# Substitutions in a minibinder against a GNAT acetyltransferase

The target is a GNAT family acetyltransferase from Bacteroidota, possibly a single domain of it: MKLELIHDNYPWNLLLLADPDRAAISRYLGNSDCYVARDGEVLAGVAVLHSLSGTTAELMNIAVDPGLQQKGYGSRILSLLINRLKDQGFQLLEVGTGTFGYQLKFYQKLGFRVTAIRKDFFLEHYPEPVMEEGLQHKDMLLLSLDLTGSGQ

The starting design is a 64-residue helical minibinder: MTRFERLLDFLAEQAKNSENPEGWNRLYDQAVEAYEEVLGKTGDEEEAYYAAQETLREAQGWRI

Here is the predicted structure of the unmutated complex.
Amino acid sequence: MKLELIHDNYPWNLLLLADPDRAAISRYLGNSDCYVARDGEVLAGVAVLHSLSGTTAELMNIAVDPGLQQKGYGSRILSLLINRLKDQGFQLLEVGTGTFGYQLKFYQKLGFRVTAIRKDFFLEHYPEPVMEEGLQHKDMLLLSLDLTGSGQ
Amino acid sequence: MTRFERLLDFLAEQAKNSENPEGWNRLYDQAVEAYEEVLGKTGDEEEAYYAAQETLREAQGWRI
Repeated sequence: MKLELIHDNYPWNLLLLADPDRAAISRYLGNSDCYVARDGEVLAGVAVLHSLSGTTAELMNIAVDPGLQQKGYGSRILSLLINRLKDQGFQLLEVGTGTFGYQLKFYQKLGFRVTAIRKDFFLEHYPEPVMEEGLQHKDMLLLSLDLTGSGQ
Repeated sequence: MTRFERLLDFLAEQAKNSENPEGWNRLYDQAVEAYEEVLGKTGDEEEAYYAAQETLREAQGWRI
């Protein structure tokens, strides 16, 4: 599986699955690096990275094609991104996610740890309630992965 | 057009444009099933719509 940096023809179908707010995606996509993940000829997924500084990156969006989900593609895409960031000299990868749900476990299984909280993030930044399992997301956890450790 | 109808149109369009339409069709069917079940039980379109959206998040590893 290979990552390709793209500059146009963005896979909006996949981006919107991960983040329902097209306006939010447009805002961060304009100053971020968008990668498509291909397994041979098959478009397997998308990921969007934003450089917060020369040493810290933030994962803004990651999605897998629905026909390929639950087959480990999400972890494979993120692992490839982590390797690319290490090769580029980044020291930290950050991601924001809700206080409950599948994504929190997904990131922690890959070694991310909770390092901060953004109270009211989903209330302030999304025009409609973001619901999961009958519960409204309100606060965002900031998860971080140290890219500099001896875990080469 | 309702937000639920827009959701279904989105899923159907993705199925037409995908090399793997089966996954998109499964999401479509699951969204309809969840919506109709909750609407039938509660009569509340808002709750039914959120139930349909939840099926997408569970199946796709949704992220914000």

The site takes in the target's helical L16 and L17, the loop from D65 to G72 and the helix that follows it, Y102 and F106 on another helix, and the loop from E128 to E133. All structures and outcomes here come from computation, and no affinity has been measured.

Substitutions always refer to the binder. Each variant is compared with its parent, the best design so far. The starting design has no reliable pose on the target.

## E19F + R57E

This variant is predicted to bind more weakly. It makes a loop acid aromatic and reverses a charge in helix 3, but with no dependable pose, contacts cannot explain the result.

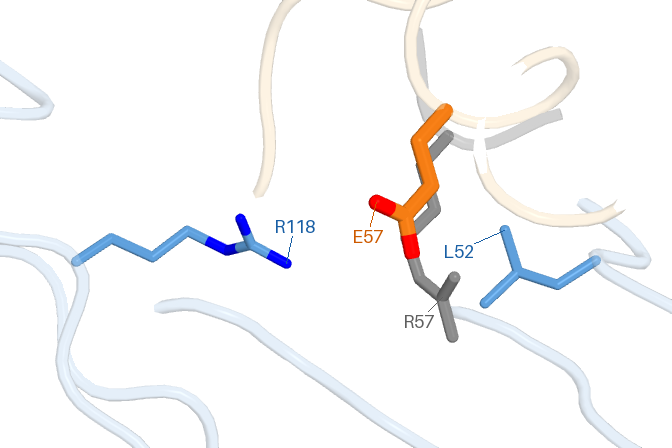
R57E near target L52 and R118, with the old binder superposed on the new pose, the old side chain gray, the new one orange and target residues blue. These views use one predicted model apiece and draw its polar contacts as dashes; the text follows the consensus of the predictions, so the two can differ.

## N20A + L27I

Predicted binding again weakens. A loop amide is removed and helix 2 takes a β-branched residue, which helices generally tolerate less well than leucine. Placement remains uncertain.

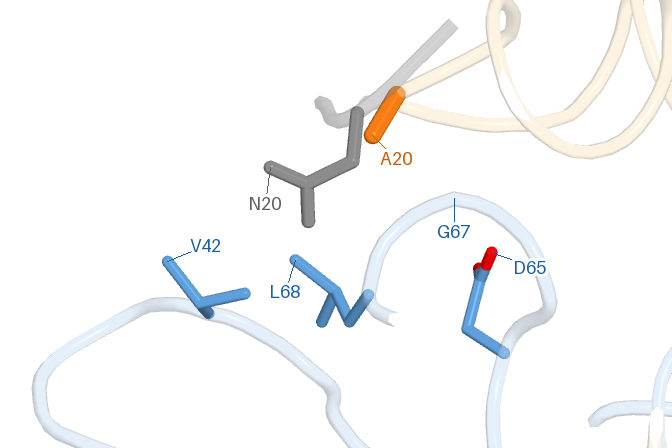
N20A with target V42, D65, G67 and L68.

## W24E + W62I

Replacing both tryptophans gives weaker predicted binding. Much aromatic surface goes from helix 2 and the tail, though no lost contact can be identified.

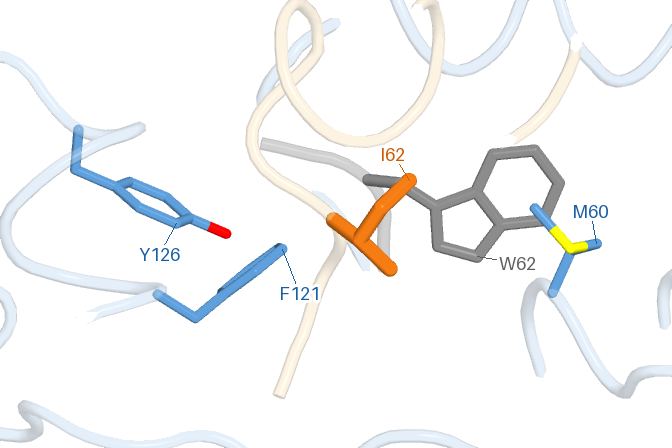
W62I with target M60, F121 and Y126, the old binder superposed on the new pose.

## N20D + W24T + R26H

Together these are predicted to bind more weakly. The loop and helix 2 become more negative and lose a large ring, with no settled pose.

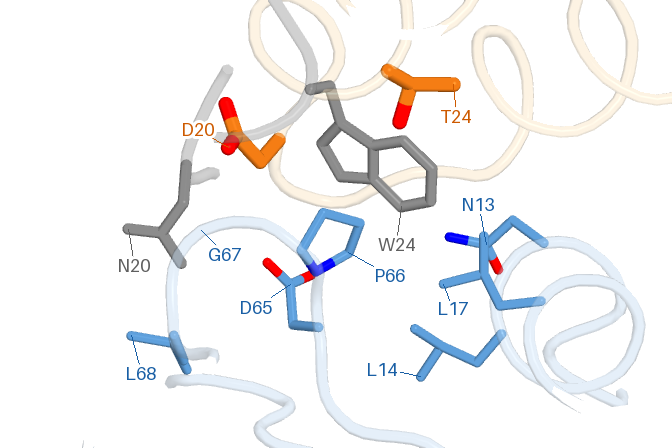
W24T and N20D with target N13, L17, D65 and P66.

## Q14R + E19P + Q60M

The prediction is for weaker binding. Helix 1 gains a charge, the loop stiffens and helix 3 becomes more hydrophobic, without a credible interface emerging.

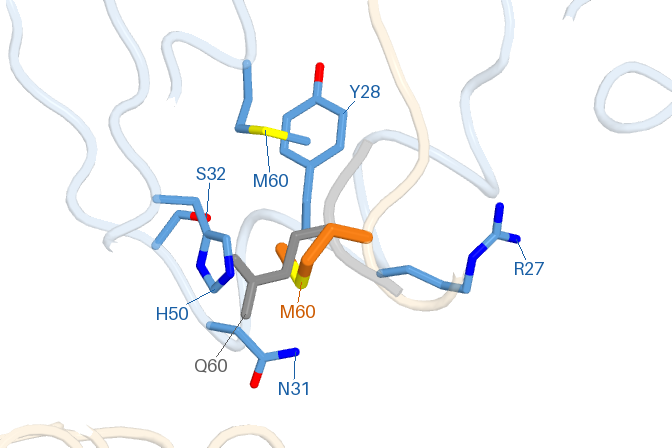
Q60M with target R27, Y28 and H50, the old binder superposed on the new pose.

## F10W + G61K + I64F

Predicted binding is about the same. Larger side chains in helix 1 and around the C-terminus leave the pose unresolved.

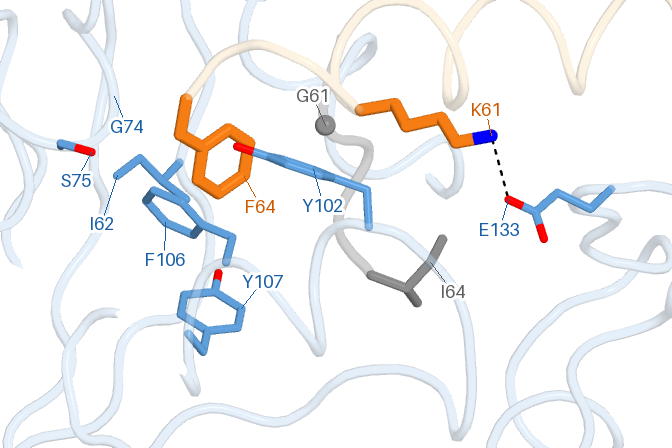
I64F and G61K with target G74, S75, Y102 and F106, the old binder superposed on the new pose.

## G23F + Q60M

This pair is predicted to bind more weakly. The extra hydrophobic bulk in helices 2 and 3 finds no well-defined partner.

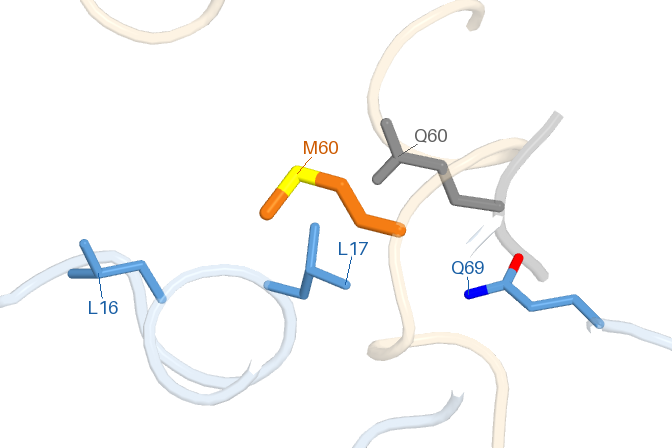
Q60M with target L16, L17 and Q69, the old binder superposed on the new pose.

## S18T + L27M + R63L

There is little change in predicted binding. Two conservative swaps and the loss of a tail charge leave docking uncertain.

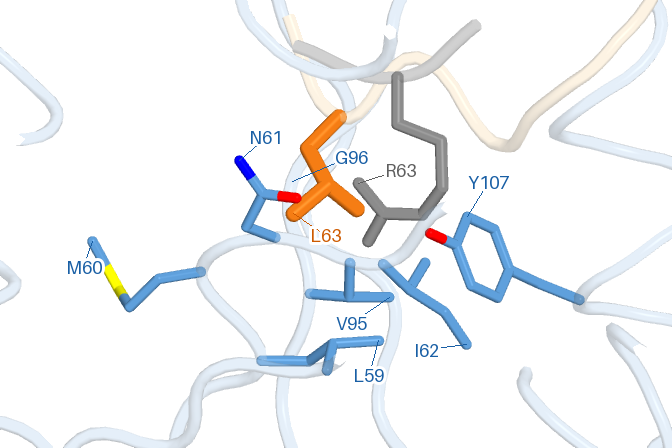
R63L with target M60, I62 and Y107.

## G23H + Q60F + W62V

Weaker binding is predicted. Rings enter helices 2 and 3 as one leaves the tail, and again no contacts can be trusted.

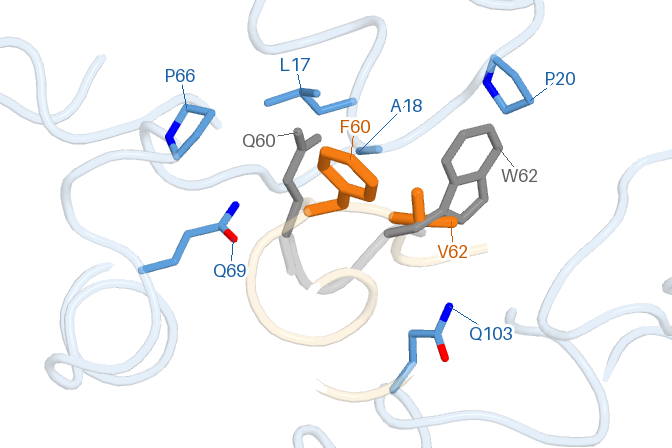
W62V and Q60F with target L17, A18, Q69 and Q103.

## E19A

Alone, this substitution is predicted to weaken binding. The loop glutamate evidently contributes something, but without a firm pose its role is unclear. The starting design remains the parent.

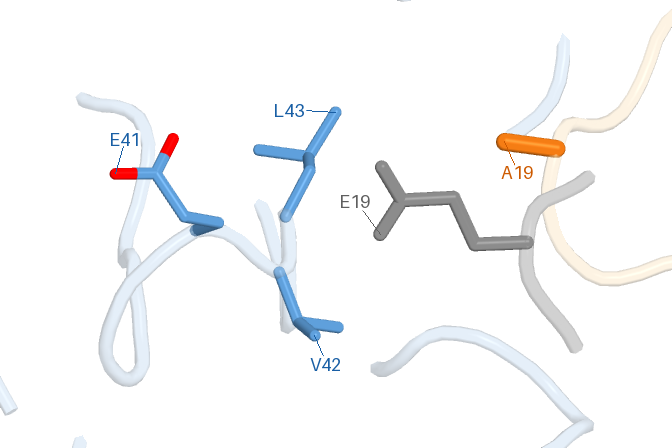
E19A with target E41, V42 and L43.

## I64D

This variant is predicted to bind more tightly and becomes the parent. A defined pose now appears. The binder's terminal D64 lies against target G72 and hydrogen-bonds to the backbone and side chain of target S75, while its own backbone bonds to target Y102.

Target S75 sits in the first turn of a helix, where free backbone NH groups welcome a negative charge. An aspartate can accept those bonds as isoleucine and the earlier phenylalanine cannot, which probably explains the gain.

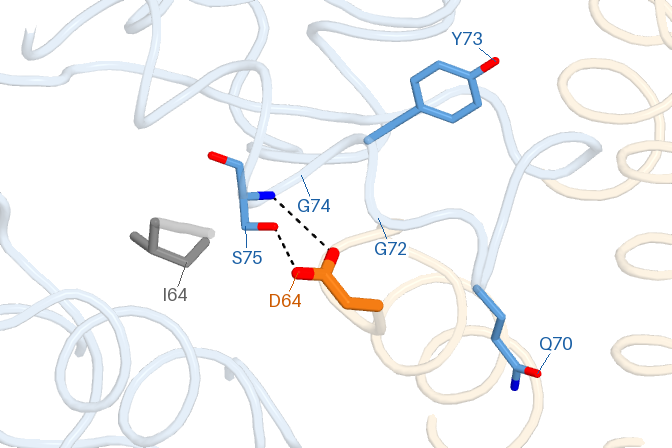
I64D with target G72, Y73, G74 and S75, the old binder superposed on the new pose.

## L56Y + Q60S + W62F

Predicted binding tightens again, and all three are carried forward. In helix 3, Y56 keeps the leucine's packing on target L17 and adds hydrogen bonds to the backbone of target L16 and L17. S60 still touches target L17 but gives up the glutamine's bond to that backbone and its contact with target A18. In the tail, F62 stays on target I62 and F106, dropping the tryptophan's contacts with target Y102 and Q103.

Elsewhere, binder E19 gains a salt bridge to target R38 and packs on target L43, and binder Y49 bonds to target E128. The tyrosine's combination of ring and hydroxyl is a plausible source of the gain, but no substitution is isolated.

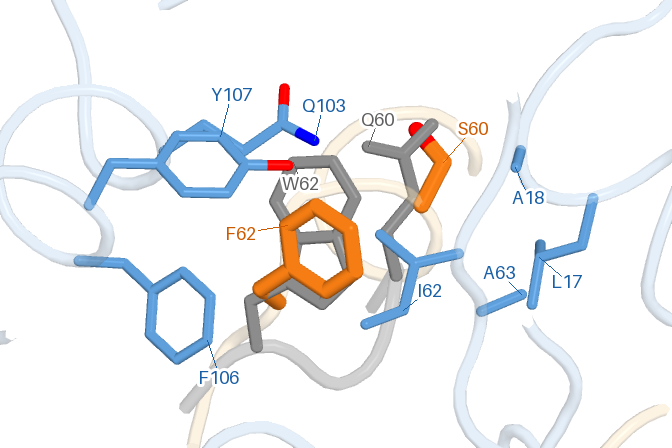
W62F and Q60S with target L17, A18, I62 and F106.

## W24Y + F62L

The variant is predicted to bind more weakly, so the parent stays. In helix 2, Y24 keeps the tryptophan's contacts with target N13 and P66 and bonds to the N13 backbone, but no longer reaches target L17. L62 retains target I62 and F106 and adds target Y102 and Q103.

Binder S60 and G61 pick up hydrogen bonds, yet S60 leaves target L17 and binder D64 loses its packing on target G74 and F106. The new contacts may come at the price of a less well seated tail and an exposed target leucine.

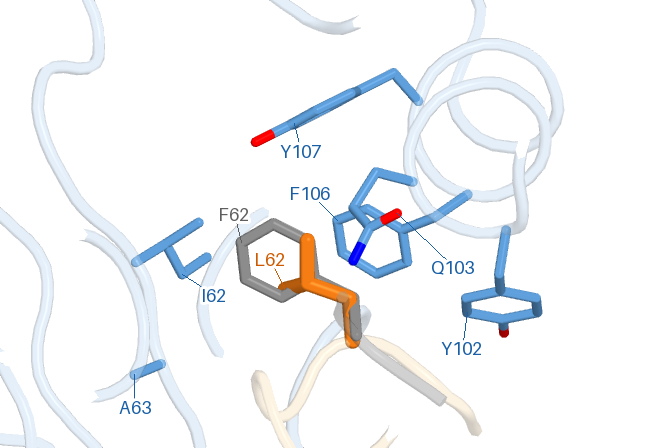
F62L with target I62, Y102, Q103 and F106.

## T55I + R57I

This pair in helix 3 is predicted to bind far more tightly and gives the new parent. Position 55 makes no steady target contact before or after. R57 lay against target V130, and I57 packs on both V130 and E132. A compact hydrophobic side chain may suit that valine better than a flexible, charged one, while I55 could act within the binder. Their shares cannot be separated.

Binder W24 and the backbone of binder N17 now hydrogen-bond to target N13, and binder Q53 to the backbone of target P129. The binder's Y49 bond and S60 packing are lost, suggesting that the whole interface resettles.

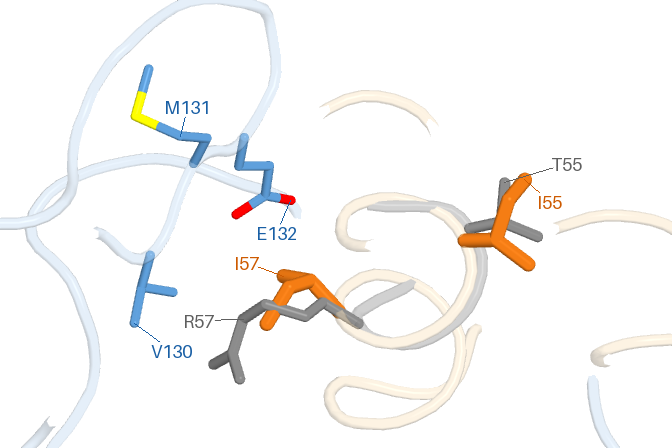
R57I and T55I with target V130, M131 and E132.

## Q53N

Predicted binding is essentially unchanged, and the parent is kept. Q53, in helix 3, bonds to the backbone of target P129 and M131, whereas the shorter asparagine makes no lasting contact. These bonds seem dispensable, perhaps because water replaces them easily.

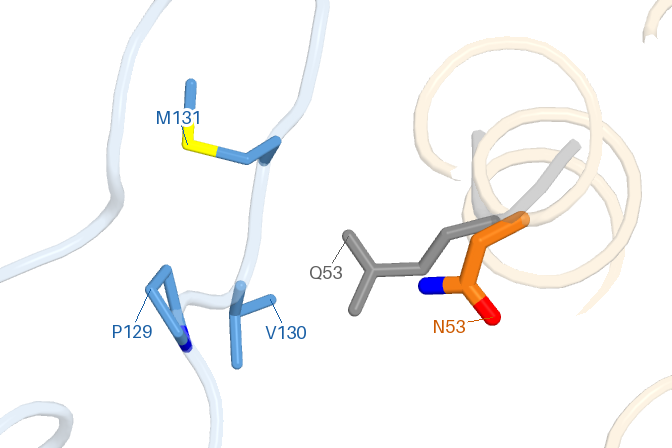
Q53N with target P129, V130 and M131.

## L27I + G61A + D64N

Binding is predicted to be far weaker, and the parent stands. I27 packs on target P66 as the leucine did, and position 61 only grazes target Y102 and Q103 either way. N64 keeps most of the aspartate's contacts but loses the main-chain hydrogen bonds to target K71 and G72. Binder S60 regains target L17, while binder W24 loses its bond to target N13.

Neutralizing the side chain at the start of the target helix is a likely cause. However, alanine could also restrict the backbone leading into the tail, and isoleucine could disturb helix 2.

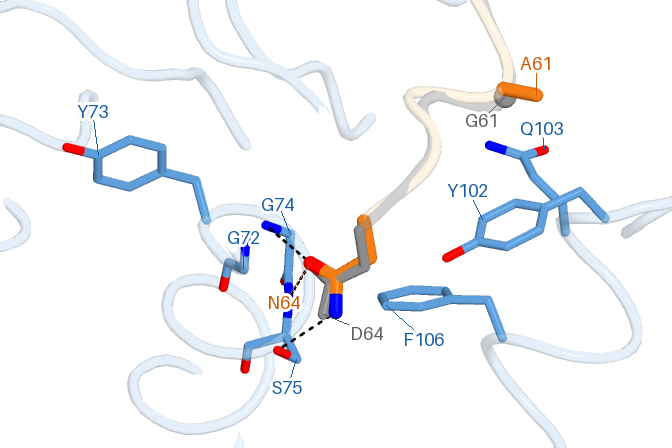
D64N and G61A with target G72, G74, S75, Y102 and F106.

## Q14H

This single change in helix 1 is predicted to bind far more weakly and is not kept. Like the glutamine, H14 packs on target N13 and L16, and its backbone even gains a bond to N13. Binder W24, however, loses its bond to that same asparagine. The rigid ring may disturb the arrangement around target N13, though the contacts only partly explain so large a drop.

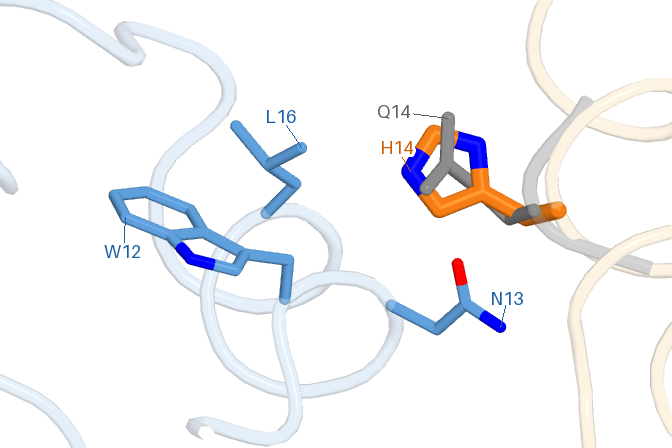
Q14H with target W12, N13 and L16.

## What this target wants from a binder

The best design carries T55I + L56Y + R57I + Q60S + W62F + I64D. It has a confident modelled interface and is predicted to bind far more tightly than the start: MTRFERLLDFLAEQAKNSENPEGWNRLYDQAVEAYEEVLGKTGDEEEAYYAAQEIYIEASGFRD

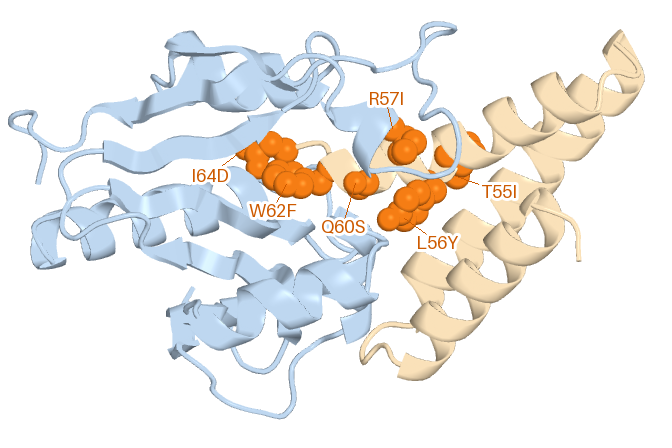
The final complex, with the target pale blue, the binder pale orange and side chains that differ from the start as orange spheres.

The predictions favor an aspartate at binder position 64, bonded into the start of the target helix at G74 and S75. Beside it, they favor binder F62 against target I62, V64 and F106, with the backbone of binder R63 paired to target Q70.

Along helix 3, the preferred combination is a tyrosine at 56 and a small serine at 60, both bonding to the target backbone around L17, with isoleucines at 55 and 57, the latter on target V130. These arrived in groups, so their individual worth is uncertain. At the other end of the site, the models favor keeping binder Q14 and W24 around target N13, and binder E19 opposite target R38.

The predictions argue against histidine at binder position 14 and, less directly, against neutralizing D64 or shrinking W24 and F62. An individual hydrogen bond is a poor guide here: binder Q53 loses its bonds at little predicted cost, while H14 gains one in a variant predicted to bind far more weakly.